Shaping a minibinder against translation initiation factor 2

The starting design is an 87-residue minibinder that lays its first two helices, and the loop between them, against a mostly helical patch of its target, vertebrate eukaryotic translation initiation factor 2, subunit 1 alpha b. All structures and binding outcomes here come from computation, not from experiment.

Target sequence: ELVDFQGTCEDKFTKSKTVYSILRHVAEVLEYTKDEQLESLFQRTAWVFDEKYKKPGYGAYDVFKQAVSDPSILDGLDLTEEERDVLIDNINRRLTPQAVKIRADIEVACYGYEGIDAVKDALRAGLNCSTEAMPIKINLIAPPRYVMTTTTLERTEGLSVLHQAMTAIKERIEEKRGVFNVQMEPKVVTDTDETELQRQLERLERENAEVDGDDDAEEMEAKTDE

Starting design: DERQQFFQIFRRLFRRHADDVNDRIFLKYIVRMVKFILEEIEEEEEDDEEEEEEFEEFQEIFEEFEERIDNLDDDSEELIEFLLELI

The predicted pose of the binder on its target:
Amino acid sequence: ELVDFQGTCEDKFTKSKTVYSILRHVAEVLEYTKDEQLESLFQRTAWVFDEKYKKPGYGAYDVFKQAVSDPSILDGLDLTEEERDVLIDNINRRLTPQAVKIRADIEVACYGYEGIDAVKDALRAGLNCSTEAMPIKINLIAPPRYVMTTTTLERTEGLSVLHQAMTAIKERIEEKRGVFNVQMEPKVVTDTDETELQRQLERLERENAEVDGDDDAEEMEAKTDE
Amino acid sequence: DERQQFFQIFRRLFRRHADDVNDRIFLKYIVRMVKFILEEIEEEEEDDEEEEEEFEEFQEIFEEFEERIDNLDDDSEELIEFLLELI
């Protein structure tokens, strides 16, 4: 309960600060330089929603967050057309979820008669788990190792989608009597991890262009599933 | 006591973010939240006369603070220090 109370207070403070930051930036764009102008903007926007939902100081946050998806929720406010457009732009800029990148490393091989065709088929089964929200990319590092990535707004669902794709790949390659191993379970990657991966992939692309003109690994991207 | 816990949490958060939100309009906005939370705590606790008197003292303090925000005597940094010393 003590941890819940502290977390609740911190959440309300963060919501209040975010609402303030949005409206402050709106005022800057509109060149409102007097405190009375900024306060009037608050009274016509955030305070309206705070009163409506009985959450003084933080209730507007949830409404602004909903406005990212449905700007019409703001239509009842006493705003000029310019004020409304600027507010919507700043809400979108501030509250649109920031995407995270998720990575997993796998080994997929088939030593039988079907060889590379079996591997490509299995990898396509994994790519079929892609959605518009969670596009999956699979890149060859060095046979039999592949890296799987997705960029998503939903961390938990992104991790689940990669697990699902890995399961689909495993089932399909094992039907062909191939081998599947997990080198790294799905995890959210840092900027450092991403820079290192990008450099590694660029080096491999350069090496492939010099020796082997076949770039089938790039055909395994989600856009081929259209 | 939830009231004292709230003041400690709020004081820590406010000092952590003071550089980002050093503005009298933000102070006016956030105080509305603080007063509302304190009123909920007071209503949920089974109050006697002692706690009611303490709550009234806090309300007077916040009313004085709001008046200082409207006056131009102090800048926002001075207002922040005043609020933090009171809570």

The binder's first helix runs along target Phe5, Cys9, Phe13 and Lys17. Its second reaches across to target Phe42, Trp47 and the loop around Gly57. Each mutant carries swaps in the binder, is made from the best design so far, and is compared with it.

What happens with F26V/Y29F? Binder Phe26 rests against target Lys17 and Tyr20, while binder Tyr29 nestles by target Val19, Phe42 and Trp47 and hydrogen-bonds to target Asp50 and the Gly57 backbone. The result is a large predicted loss, with no reliable placement of the binder. Removing the tyrosine hydroxyl, shrinking position 26, or both could be responsible.

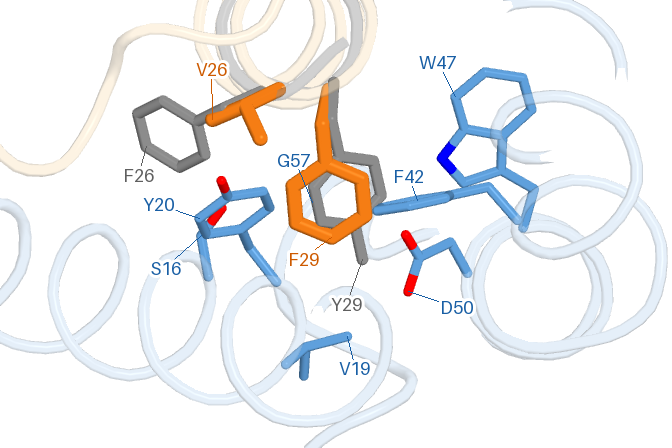
Y29F and F26V near target Tyr20, Trp47 and Asp50, with old side chains gray, new ones orange and target residues blue. Dashes in these pictures mark polar contacts in a single prediction; a bond that most other predictions lack is treated as absent in the text.

How does Q5Y/L13V fare? Binder Gln5 touches target Leu2, and binder Leu13 lies against target Glu10 and Phe13. A loss is predicted. Both new residues keep those partners, so the contacts explain little, though valine generally suits a helix less well than leucine.

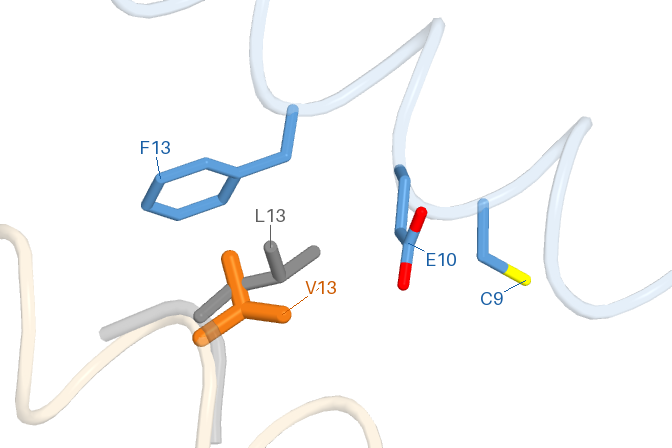
L13V beside target Cys9, Glu10 and Phe13.

What about I30L/F36L, where binder Ile30 meets target Phe13 and binder Phe36 meets target Pro56? The predicted loss is large, and the binder's position becomes uncertain. Aromatic rings stack well on proline, so losing that ring may matter, but so may the reshaped side chain at position 30.

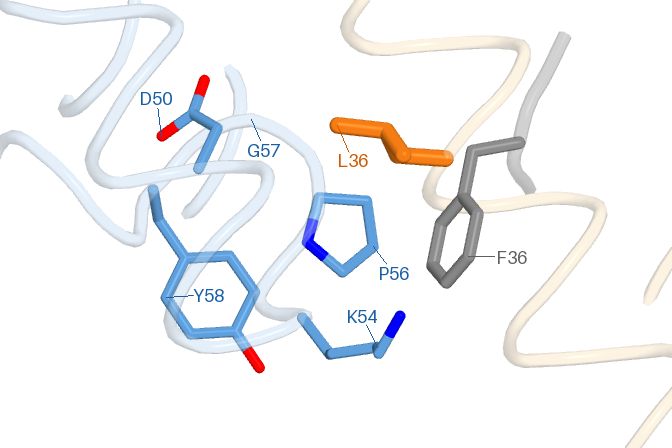
F36L beside target Lys54, Pro56 and Tyr58.

Where does L13I/D23P lead? Binder Leu13 touches target Glu10 and Phe13, and the binder's loop residue Asp23 has a hydrogen bond to target Tyr20 and a salt bridge to target Arg24. It leads to a predicted loss. The isoleucine keeps only Phe13 and the proline has no lasting partner. New polar links from binder Asn22 and Arg24 apparently do not compensate.

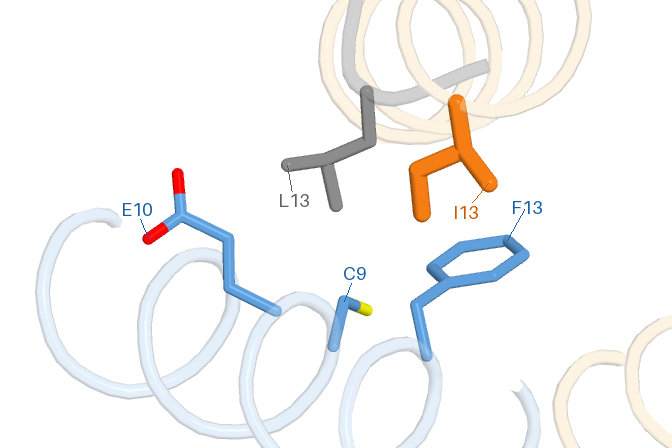
L13I beside target Cys9, Glu10 and Phe13.

What does D23V/F26E do? It replaces binder Asp23, linked to target Tyr20 and Arg24, and binder Phe26, lying on target Lys17 and Tyr20. This mutant shows a predicted loss. Both newcomers touch Tyr20 and the glutamate pairs with Lys17, but that is probably poor payment for a ring and the aspartate's polar bonds.

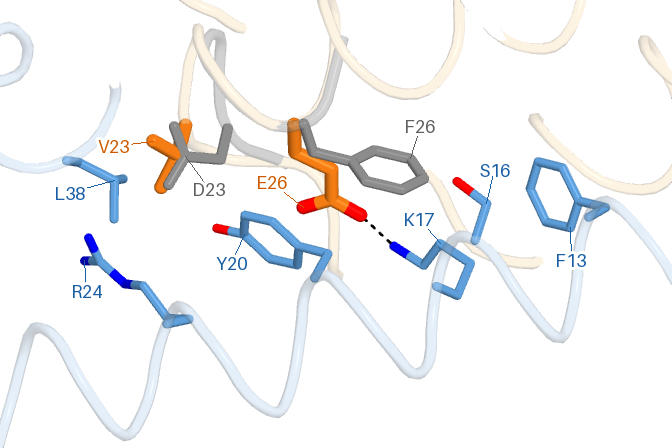
F26E and D23V near target Lys17, Tyr20 and Arg24.

How about Q5V/R24Y? Binder Gln5 contacts target Leu2, and binder Arg24 only grazes target Asp35. The prediction is a loss. The valine adds target Phe5, the tyrosine still only brushes Asp35, and binder Ile25 trades Asp35 for target Tyr20 and Trp47. These shifts offer no clear explanation.

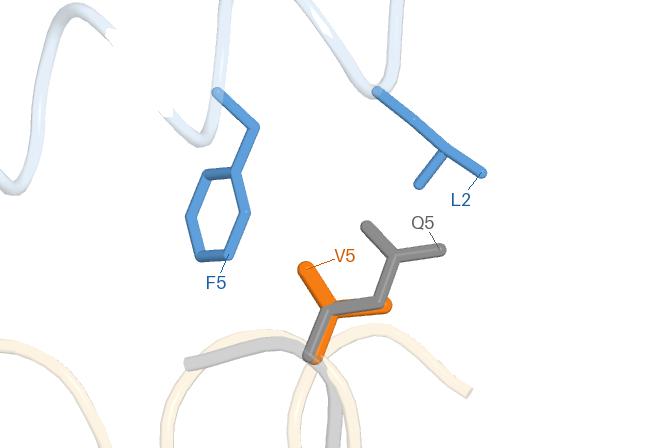
Q5V beside target Leu2 and Phe5.

What follows from D20N/I25Y/F36L? Binder Asp20 forms a salt bridge with target Lys17, binder Ile25 fits among target Asp35, Leu38, Glu39 and Phe42, and binder Phe36 covers target Pro56. A large predicted loss follows, without a dependable bound arrangement. Lost charge or crowding at position 25 could contribute, and F36L has now appeared in two such mutants.

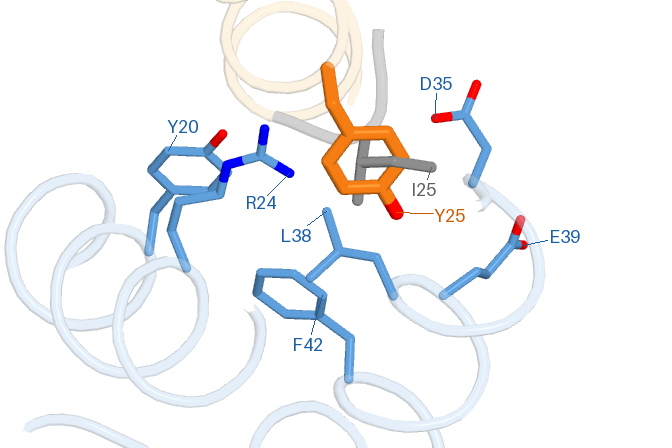
I25Y among target Asp35, Leu38, Glu39 and Phe42.

What is the effect of R12Y/F26S? Binder Arg12 skims target Gln6 and Glu10, while binder Phe26 leans on target Lys17 and Tyr20. Together the swaps give a predicted loss. The tyrosine finds no stable contact and the serine keeps only Tyr20, probably covering too little of the surface the ring occupied.

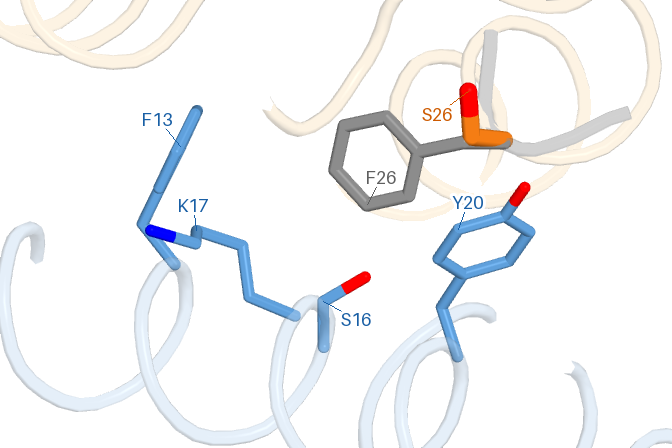
F26S near target Phe13, Lys17 and Tyr20.

How does F6M/I9T turn out? Binder Phe6 sits on target Phe5 and Cys9, and binder Ile9 on target Phe5 and Gln6. It brings a predicted gain and becomes the best design so far. The methionine keeps both partners, the threonine keeps Gln6, and binder Phe10 now reaches target Cys9. Slimmer side chains may let the helix settle better, though neither swap can be credited alone.

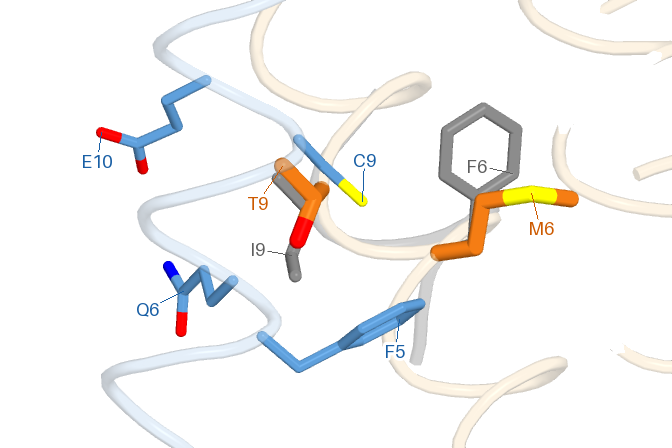
I9T and F6M near target Phe5, Gln6 and Cys9.

What comes of E2R/M33L? Binder Glu2 touches target Phe5, and binder Met33 spans target Lys12, Phe13, Gly57 and Tyr58. A gain is predicted, and both swaps are carried forward. The arginine stays on Phe5, while the leucine keeps only Lys12 and Tyr58. Nearby, binder Phe36 reaches target Tyr58, binder Ile37 moves to target Phe5, and binder Tyr29 renews its bond to the target Gly57 backbone, suggesting a better seat for the second helix.

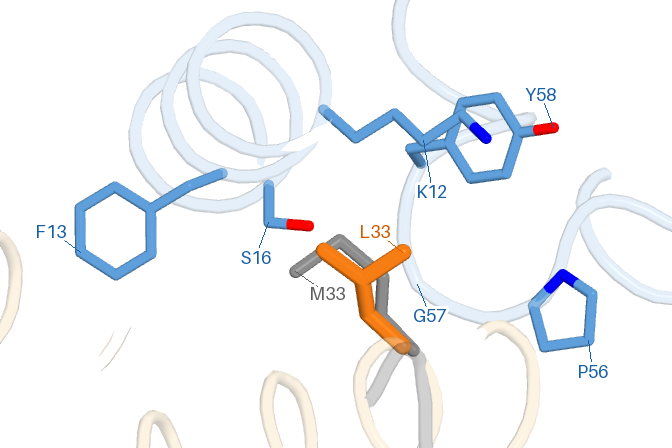
M33L near target Lys12, Phe13 and Tyr58.

And M6A/D23N? Binder Met6 touches target Phe5 and Cys9, and binder Asp23 bonds to target Tyr20 and Arg24. Here the outcome is a predicted loss. The alanine misses Cys9, and the neutral asparagine keeps the hydrogen bond but not the salt bridge. Either reach or charge could be the missing ingredient.

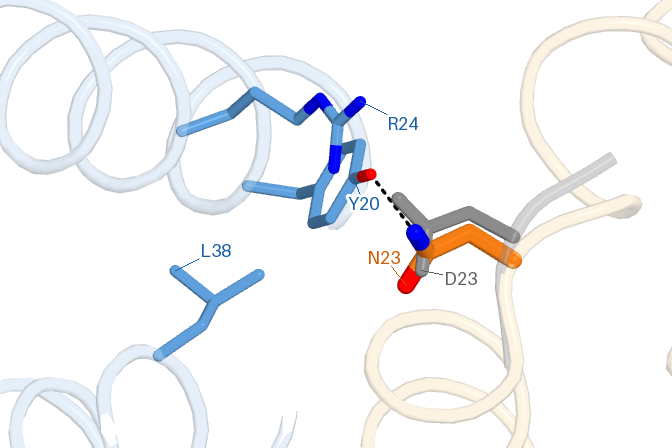
D23N near target Tyr20, Arg24 and Leu38.

What changes with F26W/F36W? Binder Phe26 now contacts target Phe13, Lys17 and Tyr20, and binder Phe36 contacts target Pro56 and Tyr58. The pair produces a predicted loss. The tryptophans keep those partners and add target Ser16 and Lys12, respectively. Extra contact is no guarantee of fit, and the larger rings may be awkward to accommodate.

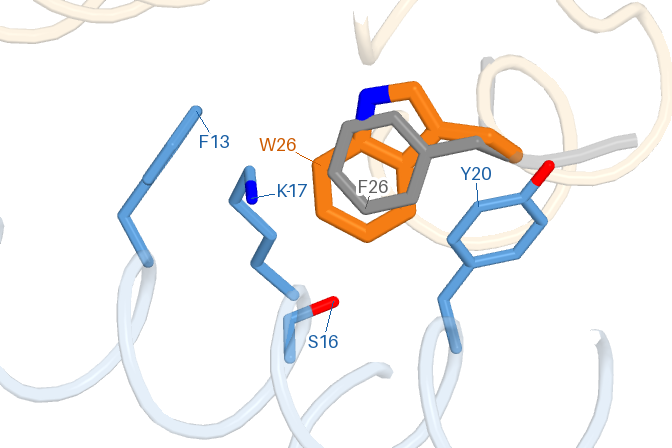
F26W beside target Phe13, Ser16, Lys17 and Tyr20.

Where does M6I/I37K leave the design? Binder Met6 and Ile37 both lie against target Phe5 and Cys9. The mutant suffers a large predicted loss. The isoleucine at position 6 keeps only Phe5, and the lysine keeps only Cys9 while coming close to target Lys12. Charge repulsion and thinner nonpolar packing are plausible causes.

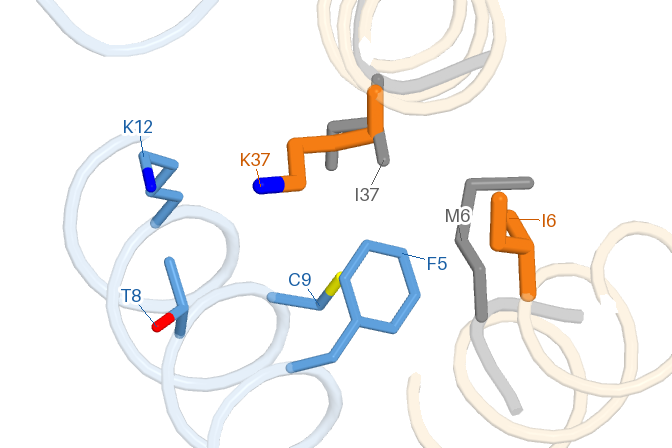
I37K and M6I near target Phe5, Cys9 and Lys12.

What does H17E/K28R/F36Y bring? Binder His17 touches target Phe13 and Lys17, binder Lys28 pairs with target Glu39, and binder Phe36 rests on target Pro56 and Tyr58. It yields a predicted gain, so all three swaps stay. The glutamate forms a salt bridge with Lys17, the arginine keeps Glu39 and adds target Trp47, and the tyrosine retains both ring contacts. Better charge matching may help, even as binder Tyr29 loses its bond to target Gly57.

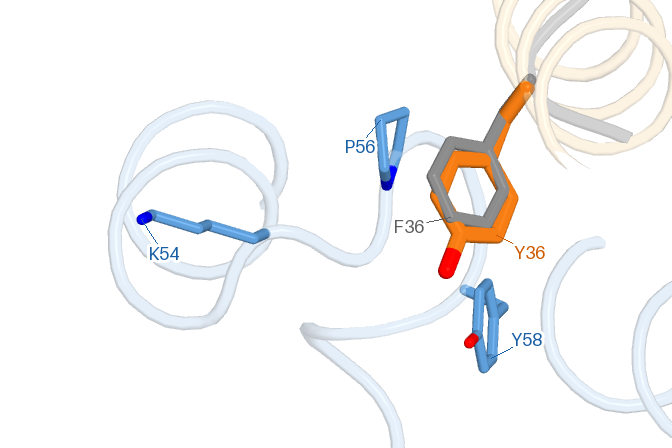
F36Y beside target Lys54, Pro56 and Tyr58.

How does the design respond to M6L/Y29E? Binder Met6 meets target Phe5 and Cys9, while binder Tyr29 fills its pocket and hydrogen-bonds to target Asp50. It responds with a predicted loss. The leucine trades Phe5 for target Phe13. The glutamate hydrogen-bonds to target Trp47, but fills less of the pocket and probably repels Asp50.

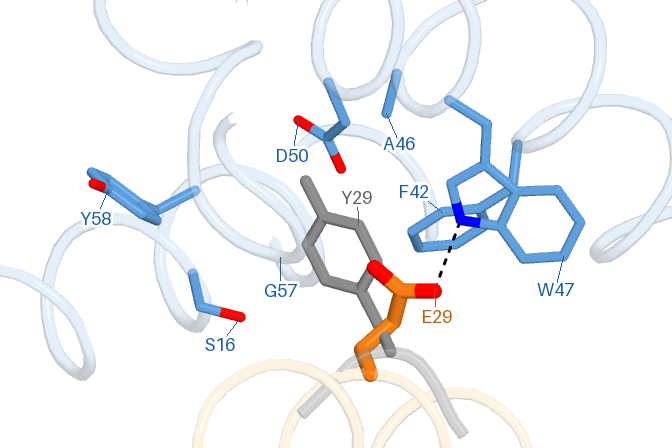
Y29E among target Phe42, Trp47 and Asp50.

What happens with Q5M/I30M? Binder Gln5 now touches target Phe5 and Gln6, and binder Ile30 touches target Phe13. A predicted loss results. The methionines keep these partners, and the one at position 30 adds target Ser16. Elsewhere, binder Phe14 leaves target Phe13 and binder Arg16 loses a salt bridge to target Glu10, so a small shift of the first helix may be the cost.

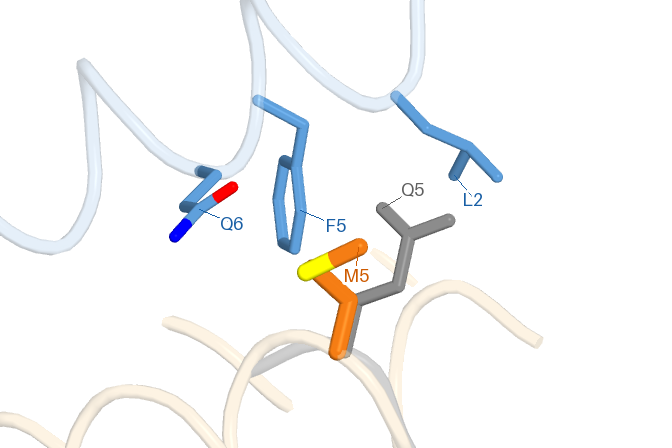
Q5M beside target Leu2, Phe5 and Gln6.

The best design overall carries E2R/F6M/I9T/H17E/K28R/M33L/F36Y. It shows a large predicted gain over the start, with a confidently modelled interface.

Final design: DRRQQMFQTFRRLFRREADDVNDRIFLRYIVRLVKYILEEIEEEEEDDEEEEEEFEEFQEIFEEFEERIDNLDDDSEELIEFLLELI

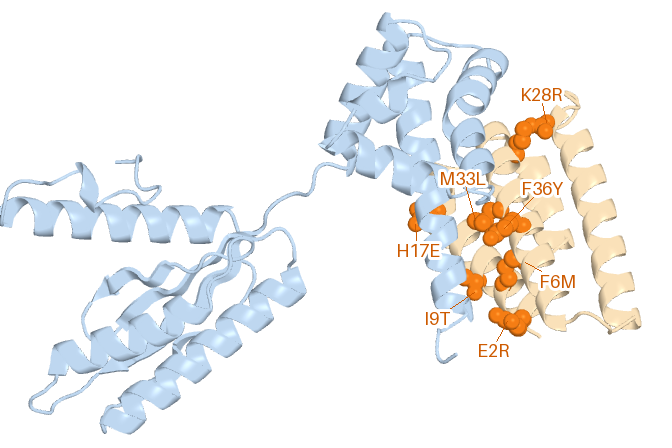
The final complex, with the target pale blue, the binder pale orange and side chains that differ from the start as orange spheres.

Because swaps always came in groups, each preference is an inference. The predictions favor a nonpolar core on the binder: Tyr29 in the target's Phe42 and Trp47 pocket with its hydroxyl on Asp50, Ile25 by target Leu38, Phe26 on target Tyr20, and Leu13 and Ile30 on target Phe13. Binder Met6 and Ile37 cover target Phe5 and Cys9, while Leu33 and a single aromatic ring at position 36 meet the target's Tyr58 loop.

Around this core they favor matched charges: binder Glu17 and Asp20 for target Lys17, binder Asp23 for target Arg24, and binder Arg28 for target Glu39. They argue against placing a positive charge near target Lys12 or a negative one near target Asp50. On the binder, they also disfavor removing the charge at position 23, losing the tyrosine at 29, and replacing the rings at 26 and 36 with smaller side chains or with tryptophan.